The starting design is a nanobody set against a helical surface of a GatB/YqeY domain-containing protein from Actinomycetota. All structures and outcomes here come from computational prediction, and none is measured.

Target: MPVREDLRHALTDAMRRRDTAVIPPLRSAIAAIDNAEAVTVEAGTEVESPIAGSRGGLGASEAARAELSEPQQIAIVKHEISELASHVERLTRLCRREEADAAKRALTVLGGIVGTASEA

Starting nanobody: QVQLQESGGGLVQAGGSLRLSCKASGIIFSDNLVTWYRQAPGKERELVALIDSDGVTVTVDSVKGRFTISRDNVQNTVYLEMNNLKPEDTAVYYCNAFNKETSKSYWGQGTQVTVSS

Computed backbone of the complex, before any changes:
Amino acid sequence: MPVREDLRHALTDAMRRRDTAVIPPLRSAIAAIDNAEAVTVEAGTEVESPIAGSRGGLGASEAARAELSEPQQIAIVKHEISELASHVERLTRLCRREEADAAKRALTVLGGIVGTASEA
Amino acid sequence: QVQLQESGGGLVQAGGSLRLSCKASGIIFSDNLVTWYRQAPGKERELVALIDSDGVTVTVDSVKGRFTISRDNVQNTVYLEMNNLKPEDTAVYYCNAFNKETSKSYWGQGTQVTVSS
């Protein structure tokens, strides 16, 4: 199951339950994947092949522009987890325990999603 | 080369305790997000606990109060202390490390934990 679909499913469930602690982190993770796809499309240099039969570079550019691979999506979500954990540390240092606990719950949701993802 | 080695698994009776270790070479755990997962037969792999580079720890509700994750930076080792074990804790336990600067993820081979009734 693609990680992005797992995130969207979890977001739908969180919205239905009105789970306000996990909705913003789930949206942020989805946005991070979407933003990386946009950057990949713009940063990707379209390779112009002089041979029509070997325009696989151009076709490969369009395929890469379509979406990130499953491992790339997992890496982005793990980066989001790391950033959220840094936020938890800051909240804890500021003695904002309720907010820190809410952010920790979001960590368990994101960590669970990437942990069920197929390895490879 | 990077290697993660889990150890400390085994057979234990319900109510018992085990301490799992994940020792790393080729990376430094204090620069990584380190996560324990487990997978029971016929089930999806699930999160158990994590510890990040800042030392923030999280455990899932099903093991809260029974399991503790910790890190020893001198030994470059992450531990999972498991107390009051239950048969439903039976699984293969996996250690994962993720480095956000390289976007590289590393897995150990797993260690079996079996809790008998």

Residues are numbered sequentially along each chain, without an antibody numbering scheme.

The binder's CDR3 gathers around target K78, hydrogen-bonding to it through N96 and S105. Binder F98 rests against target A75, K78 and H79, and binder K100 forms a salt bridge with target E83. CDR2 covers target A85 to E89 and reaches K104 and L107, while the framework meets the target from T108 to E119.

Every substitution is made in the binder and judged against the baseline, the best design so far.

## Design 1: F98Y

Does F98Y in CDR3 make the binder stick better to the target?

Prediction: No, it makes binding worse. Tyrosine keeps phenylalanine's contacts with target K78 and H79 and hydrogen-bonds to the A75 backbone, but framework W107 loses touch with target E119. The new bond may not repay the cost of taking a hydroxyl out of water. F98 stays.

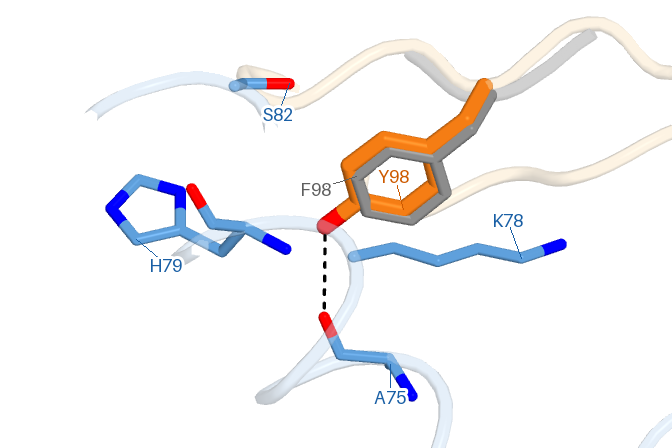
F98Y beside target A75, K78 and H79, with the old side chain gray, the new one orange and target residues blue. Only one of the repeated predictions is pictured each time, with dashes for its possible hydrogen bonds; some don't hold up in repeat predictions, and the text doesn't count them.

## Design 2: V56I

Is V56I in CDR2 harmful or helpful?

Prediction: Helpful, apparently. Valine touches target V88 and E89, whereas isoleucine lies against S86 and E89. Its extra carbon probably fits this part of the helix more snugly. This design becomes the baseline.

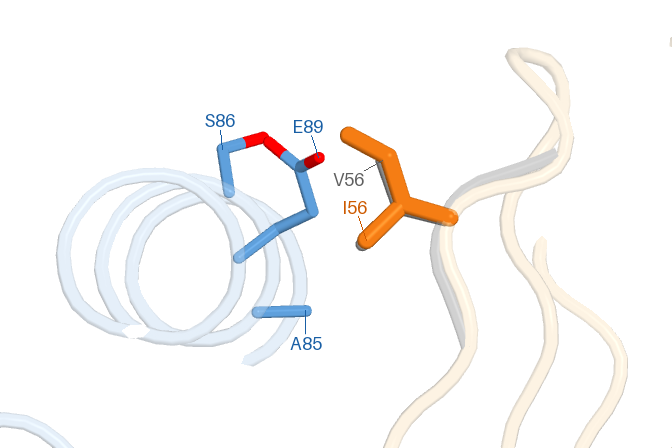
V56I near target A85, S86 and E89, with the old binder laid onto the new pose.

## Design 3: L50Y

How does L50Y in CDR2 alter the interaction?

Prediction: The interaction is greatly diminished. Leucine makes a hydrophobic contact with target L107, and with tyrosine the binder has no reliable placement. The ring may be too bulky here.

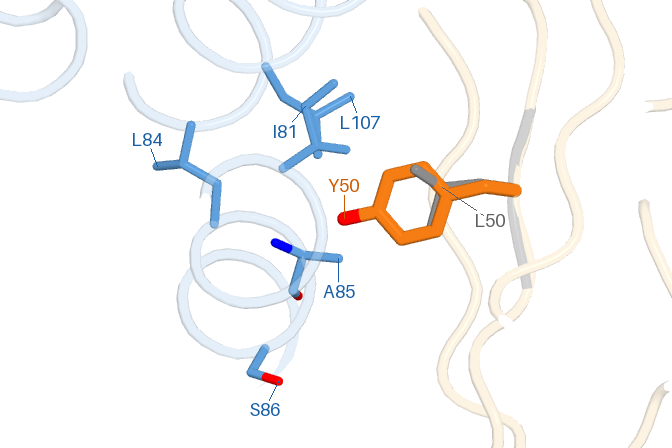
L50Y laid onto the earlier pose, near target I81, A85 and L107.

## Design 4: S105R

What does S105R in CDR3 do to recognition of the target?

Prediction: Recognition suffers badly. Serine hydrogen-bonds to target K78, while arginine leaves the pose uncertain. A long, positive side chain plausibly crowds and repels that lysine.

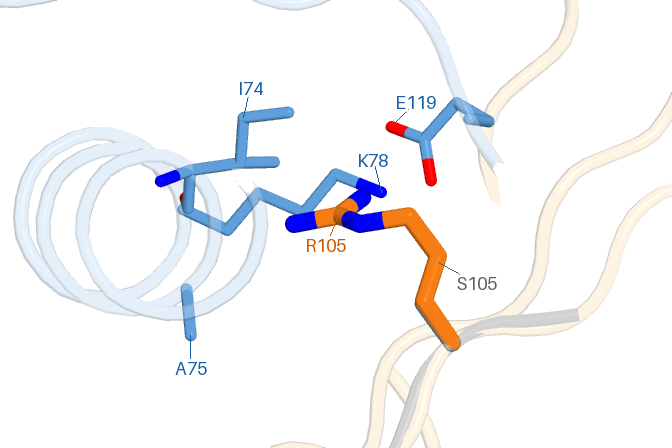
S105R laid onto the earlier pose, near target A75, K78 and E119.

## Design 5: F98S and S103T

Do F98S and S103T, both in CDR3, make the binder stick better?

Prediction: No, they weaken binding. Binder S98 still touches target K78 but gives up A75 and H79, and binder K100 also leaves H79. Residue 103, which only grazed A75 and H79, now meets target P71 and Q72. Losing the ring is a likely cost, though the two effects cannot be separated.

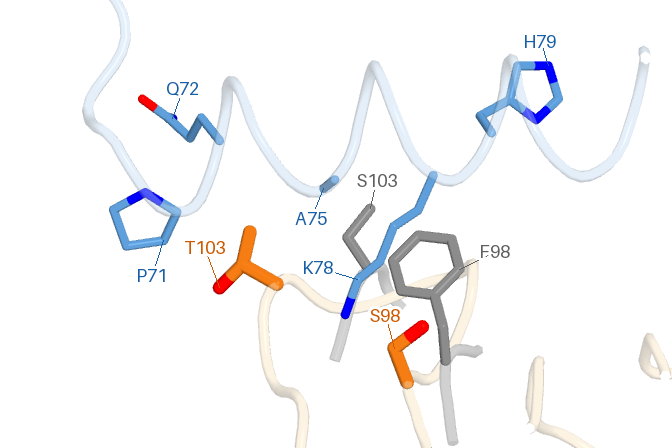
F98S and S103T with target P71, Q72, A75, K78 and H79.

## Design 6: D52N and V58I

Are D52N and V58I, both in CDR2, harmful or helpful?

Prediction: Helpful together, apparently. Aspartate only brushes target S86, whereas asparagine hydrogen-bonds to it and to the S82 backbone. Binder I58 keeps valine's contacts with target A85, V88, K104 and L107. The gain could come from the new bonds, from shedding a negative charge near the target's glutamates, or from a better-filled hydrophobic patch. Both substitutions join V56I in the baseline.

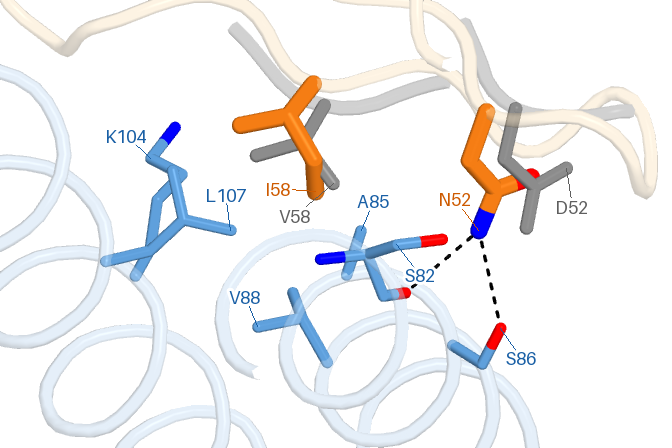
D52N and V58I with target S82, S86, V88 and L107.

## Design 7: N96F

How does N96F in CDR3 change the interaction?

Prediction: The interaction is sharply diminished, and no dependable pose emerges. Asparagine hydrogen-bonds to target K78, and phenylalanine adds bulk with no oxygen to accept that bond.

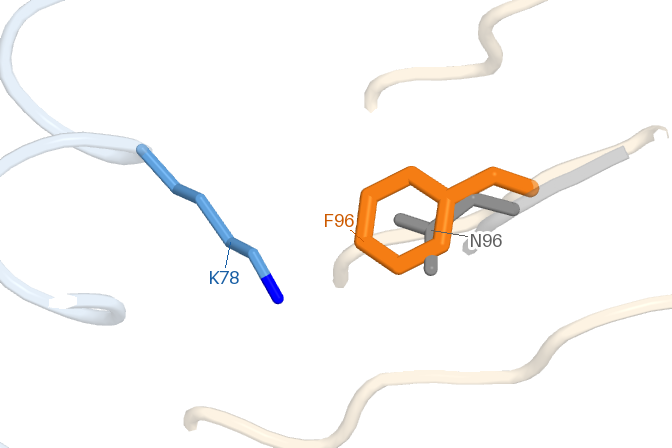
N96F beside target K78.

## Design 8: I56N and N96W

How do I56N in CDR2 and N96W in CDR3 affect recognition?

Prediction: Recognition suffers greatly. Binder N56 keeps target E89 but lets go of A85 and S86, and binder W96 leans on target K78 without the hydrogen bond. Binder N52 also loses target S82. Either substitution could be responsible.

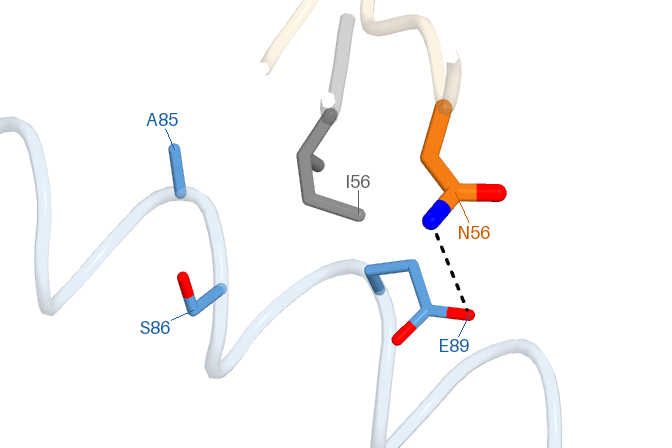
I56N with target A85, S86 and E89.

## Design 9: L50K and N96S

Does pairing L50K in CDR2 with N96S in CDR3 tighten binding?

Prediction: No, binding is much worse, and the complex cannot be placed with confidence. Lysine brings a charge where leucine met target L107, and serine may be too short to reach target K78. Their separate costs are unknown.

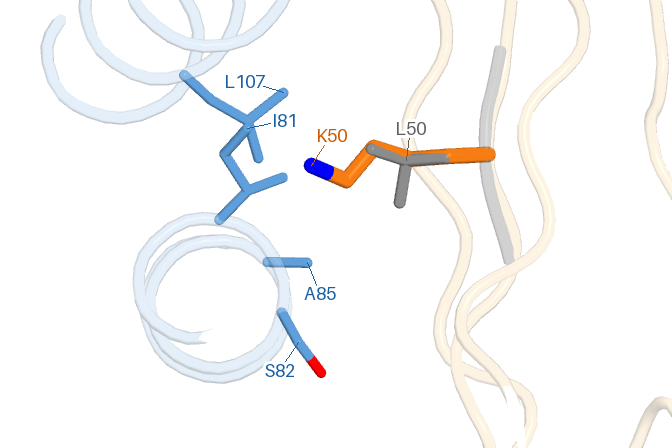
L50K laid onto the earlier pose, near target I81, A85 and L107.

## Design 10: L50V

Is L50V harmful or helpful?

Prediction: Neither, apparently. Valine loses target L107 and only skims A85, while framework R45 gains contact with target G115. The contact between position 50 and L107 therefore seems dispensable when the replacement is small and nonpolar. The baseline keeps L50.

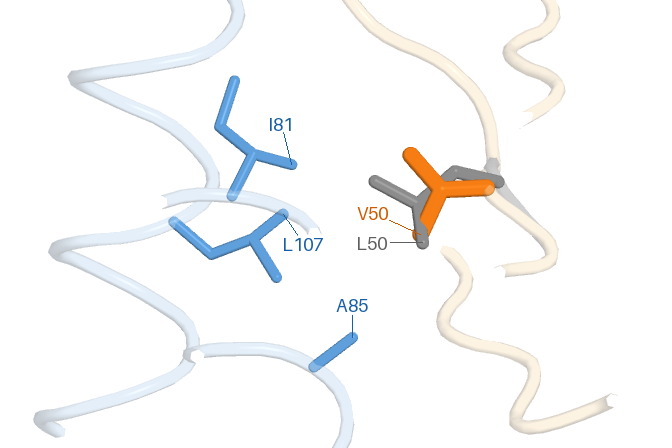
L50V with target I81, A85 and L107.

## Design 11: I58L and S105G

How do I58L in CDR2 and S105G in CDR3 alter the interaction?

Prediction: The interaction is strongly diminished. Leucine, branched differently from isoleucine, holds target K104 and L107 but misses A85 and V88. Glycine has no side chain to bond with target K78. Both losses may contribute.

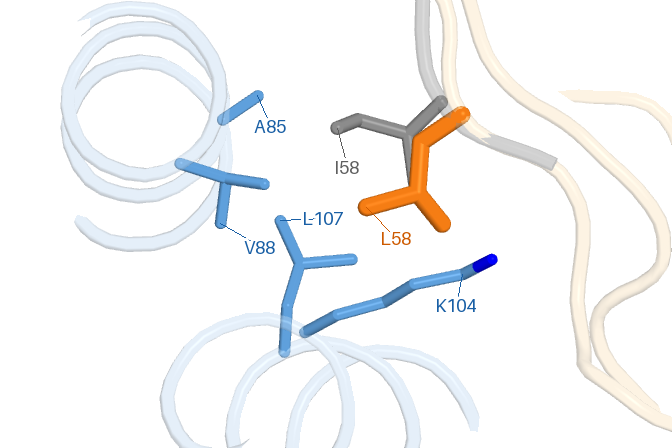
I58L with target A85, V88, K104 and L107.

## Design 12: L50I and F98I

What is the effect of L50I and F98I on recognition?

Prediction: Recognition suffers severely, with no trustworthy pose. The original side chains meet target L107 and the A75/K78 pair, respectively. Both replacements remain hydrophobic, so shape is a likely problem, though at which position is unclear.

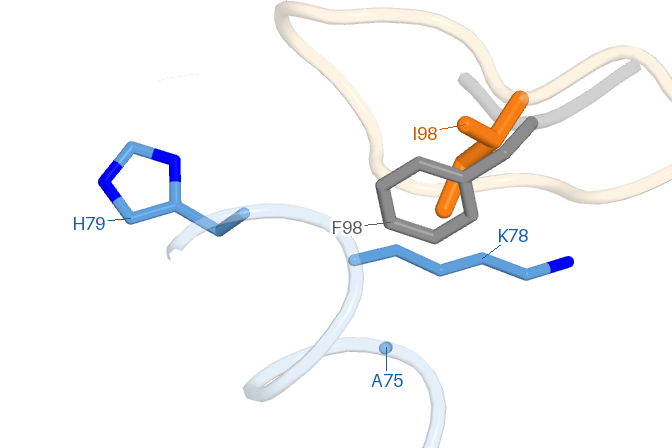
F98I with target A75, K78 and H79.

## Design 13: I58W and F98Q

Do I58W and F98Q help the binder stick?

Prediction: No, they make binding far worse and leave the pose unresolved. Tryptophan may overfill the patch around target V88 and L107, while glutamine puts a polar group where a ring met target A75 and K78. Neither can be singled out.

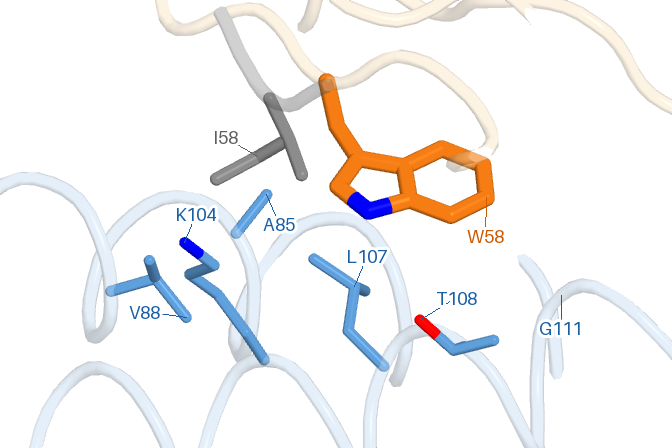
I58W with target A85, V88, K104 and L107.

## Design 14: N52H

Is N52H harmful or helpful?

Prediction: Very harmful, apparently. Histidine keeps the bond to the target's S82 backbone and touches A85 and S86, but loses the hydrogen bond to S86. Binder I56 comes off target A85 and S86, and binder D54 sits close to the like-charged target E89. The rigid ring may shift CDR2 unfavorably.

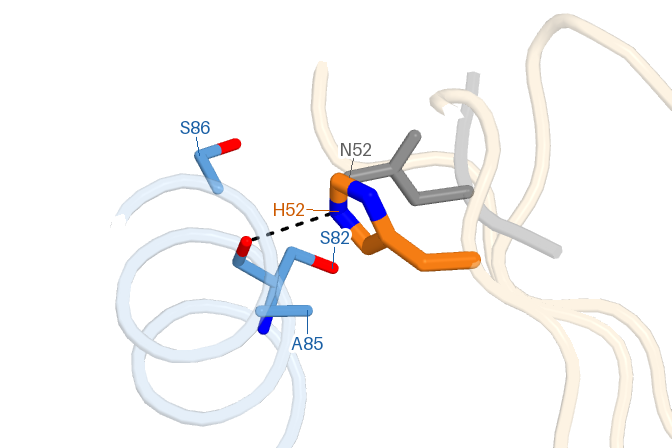
N52H with target S82, A85 and S86.

## Design 15: L50Q

What does L50Q do to the interaction?

Prediction: The interaction is greatly diminished, and the binder finds no convincing position. Glutamine is close to leucine in size, which suggests that its polar amide is unwelcome beside target L107.

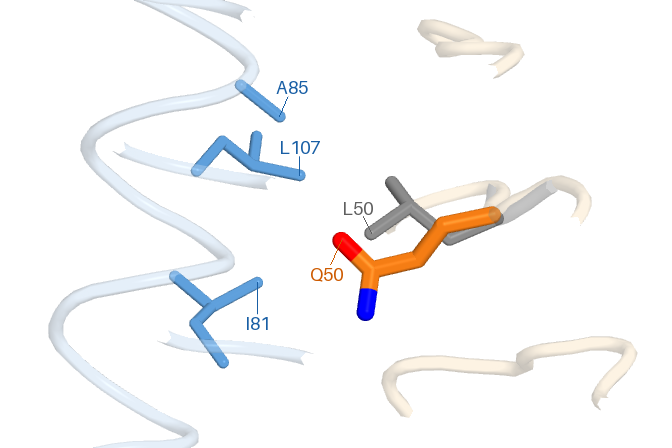
L50Q laid onto the earlier pose, near target I81, A85 and L107.

## Design 16: N52R

How does N52R affect recognition of the target?

Prediction: Recognition improves. Arginine gives up the bond to target S86 but hydrogen-bonds to both the backbone and side chain of S82. Framework R45 and L47 gain target G115 and L107, respectively, although binder Y37 loses its bond to target G111. A positive charge may suit a helix bearing E83 and E89, even without a salt bridge. R52 enters the baseline.

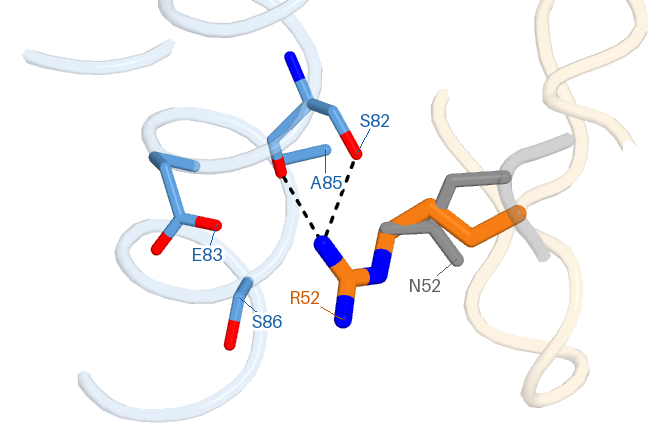
N52R with target S82, E83, A85 and S86.

## Design 17: R52Q

Does R52Q make the binder stick better?

Prediction: No, binding is much worse. Glutamine retains the bonds to target S82, adds one to S86 and touches A85, while binder K100 also bonds to S82. These contacts do not explain the drop. The lost positive charge may play a part.

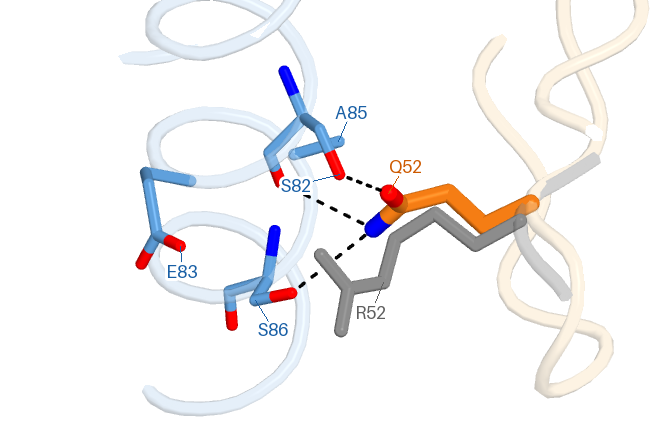
R52Q with target S82, E83, A85 and S86.

## Design 18: F98L

Is F98L harmful or helpful?

Prediction: Neither, apparently. Leucine keeps target A75 and K78 and adds H79, which also gains a hydrogen bond from binder S103. The framework, however, loses hydrogen bonds to target T116 and E119. Position 98 seems not to require an aromatic ring, but the baseline keeps F98.

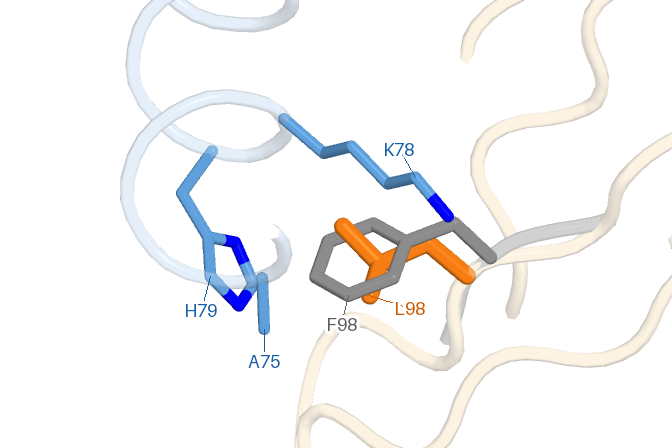
F98L with target A75, K78 and H79.

## Design 19: R52F

How does R52F alter the interaction?

Prediction: The interaction is drastically diminished, with no credible pose. Phenylalanine can supply neither arginine's hydrogen bonds to target S82 nor its charge, and probably fits this polar site poorly.

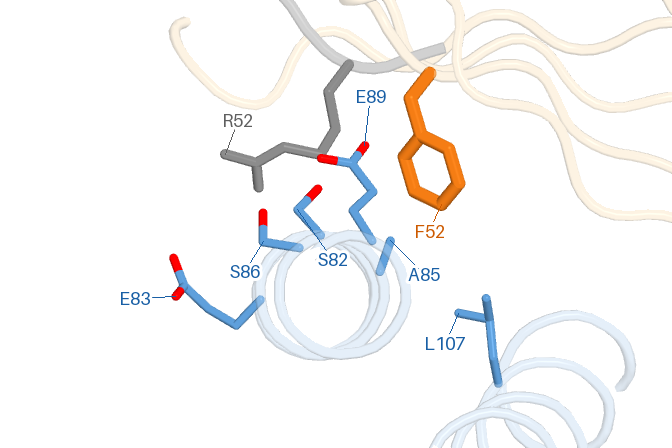
R52F with target S82, E83, S86 and E89.

## What the predictions favor

The best design overall is design 16, which carries D52R, V56I and V58I. It is predicted to bind far better than the start, with a confidently modelled interface.

Final nanobody: QVQLQESGGGLVQAGGSLRLSCKASGIIFSDNLVTWYRQAPGKERELVALIRSDGITITVDSVKGRFTISRDNVQNTVYLEMNNLKPEDTAVYYCNAFNKETSKSYWGQGTQVTVSS

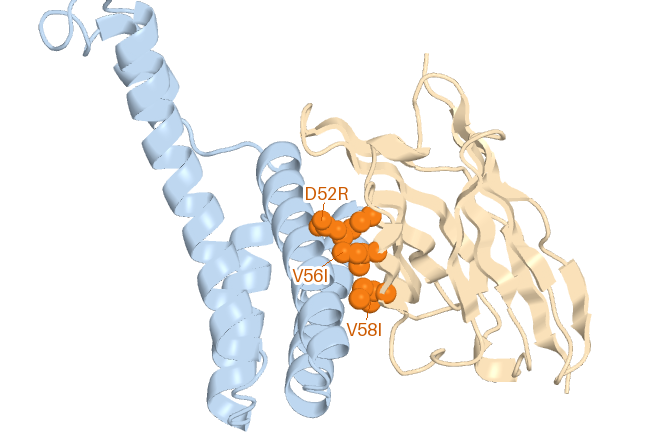
The final complex, with the target pale blue, the binder pale orange and the side chains that differ from the start as orange spheres.

Around target K78, the predictions favor compact hydrogen-bond acceptors, N96 and S105, with phenylalanine or leucine at binder position 98. Avoid phenylalanine at 96, arginine at 105 and tyrosine at 98.

Facing target S82, they favor arginine at binder position 52. Asparagine is serviceable, but histidine, glutamine and phenylalanine fare badly, so hydrogen bonding alone is not enough.

Along target A85 to E89 and across to L107, they favor moderately sized aliphatic side chains: isoleucine at binder position 56, leucine or valine at 50, and isoleucine at 58, although that last substitution is never tested alone. Avoid bulky or polar residues at 50.

The unchanged framework completes the modelled interface. Binder D61 forms a salt bridge with target K104, L47 covers target L107 and G111, and Q39, E44 and R45 hydrogen-bond around target T116 and E119. These positions are untested, so the evidence is firmest for small polar partners at target K78, arginine at target S82 and well-fitted hydrophobic side chains along the neighboring surface.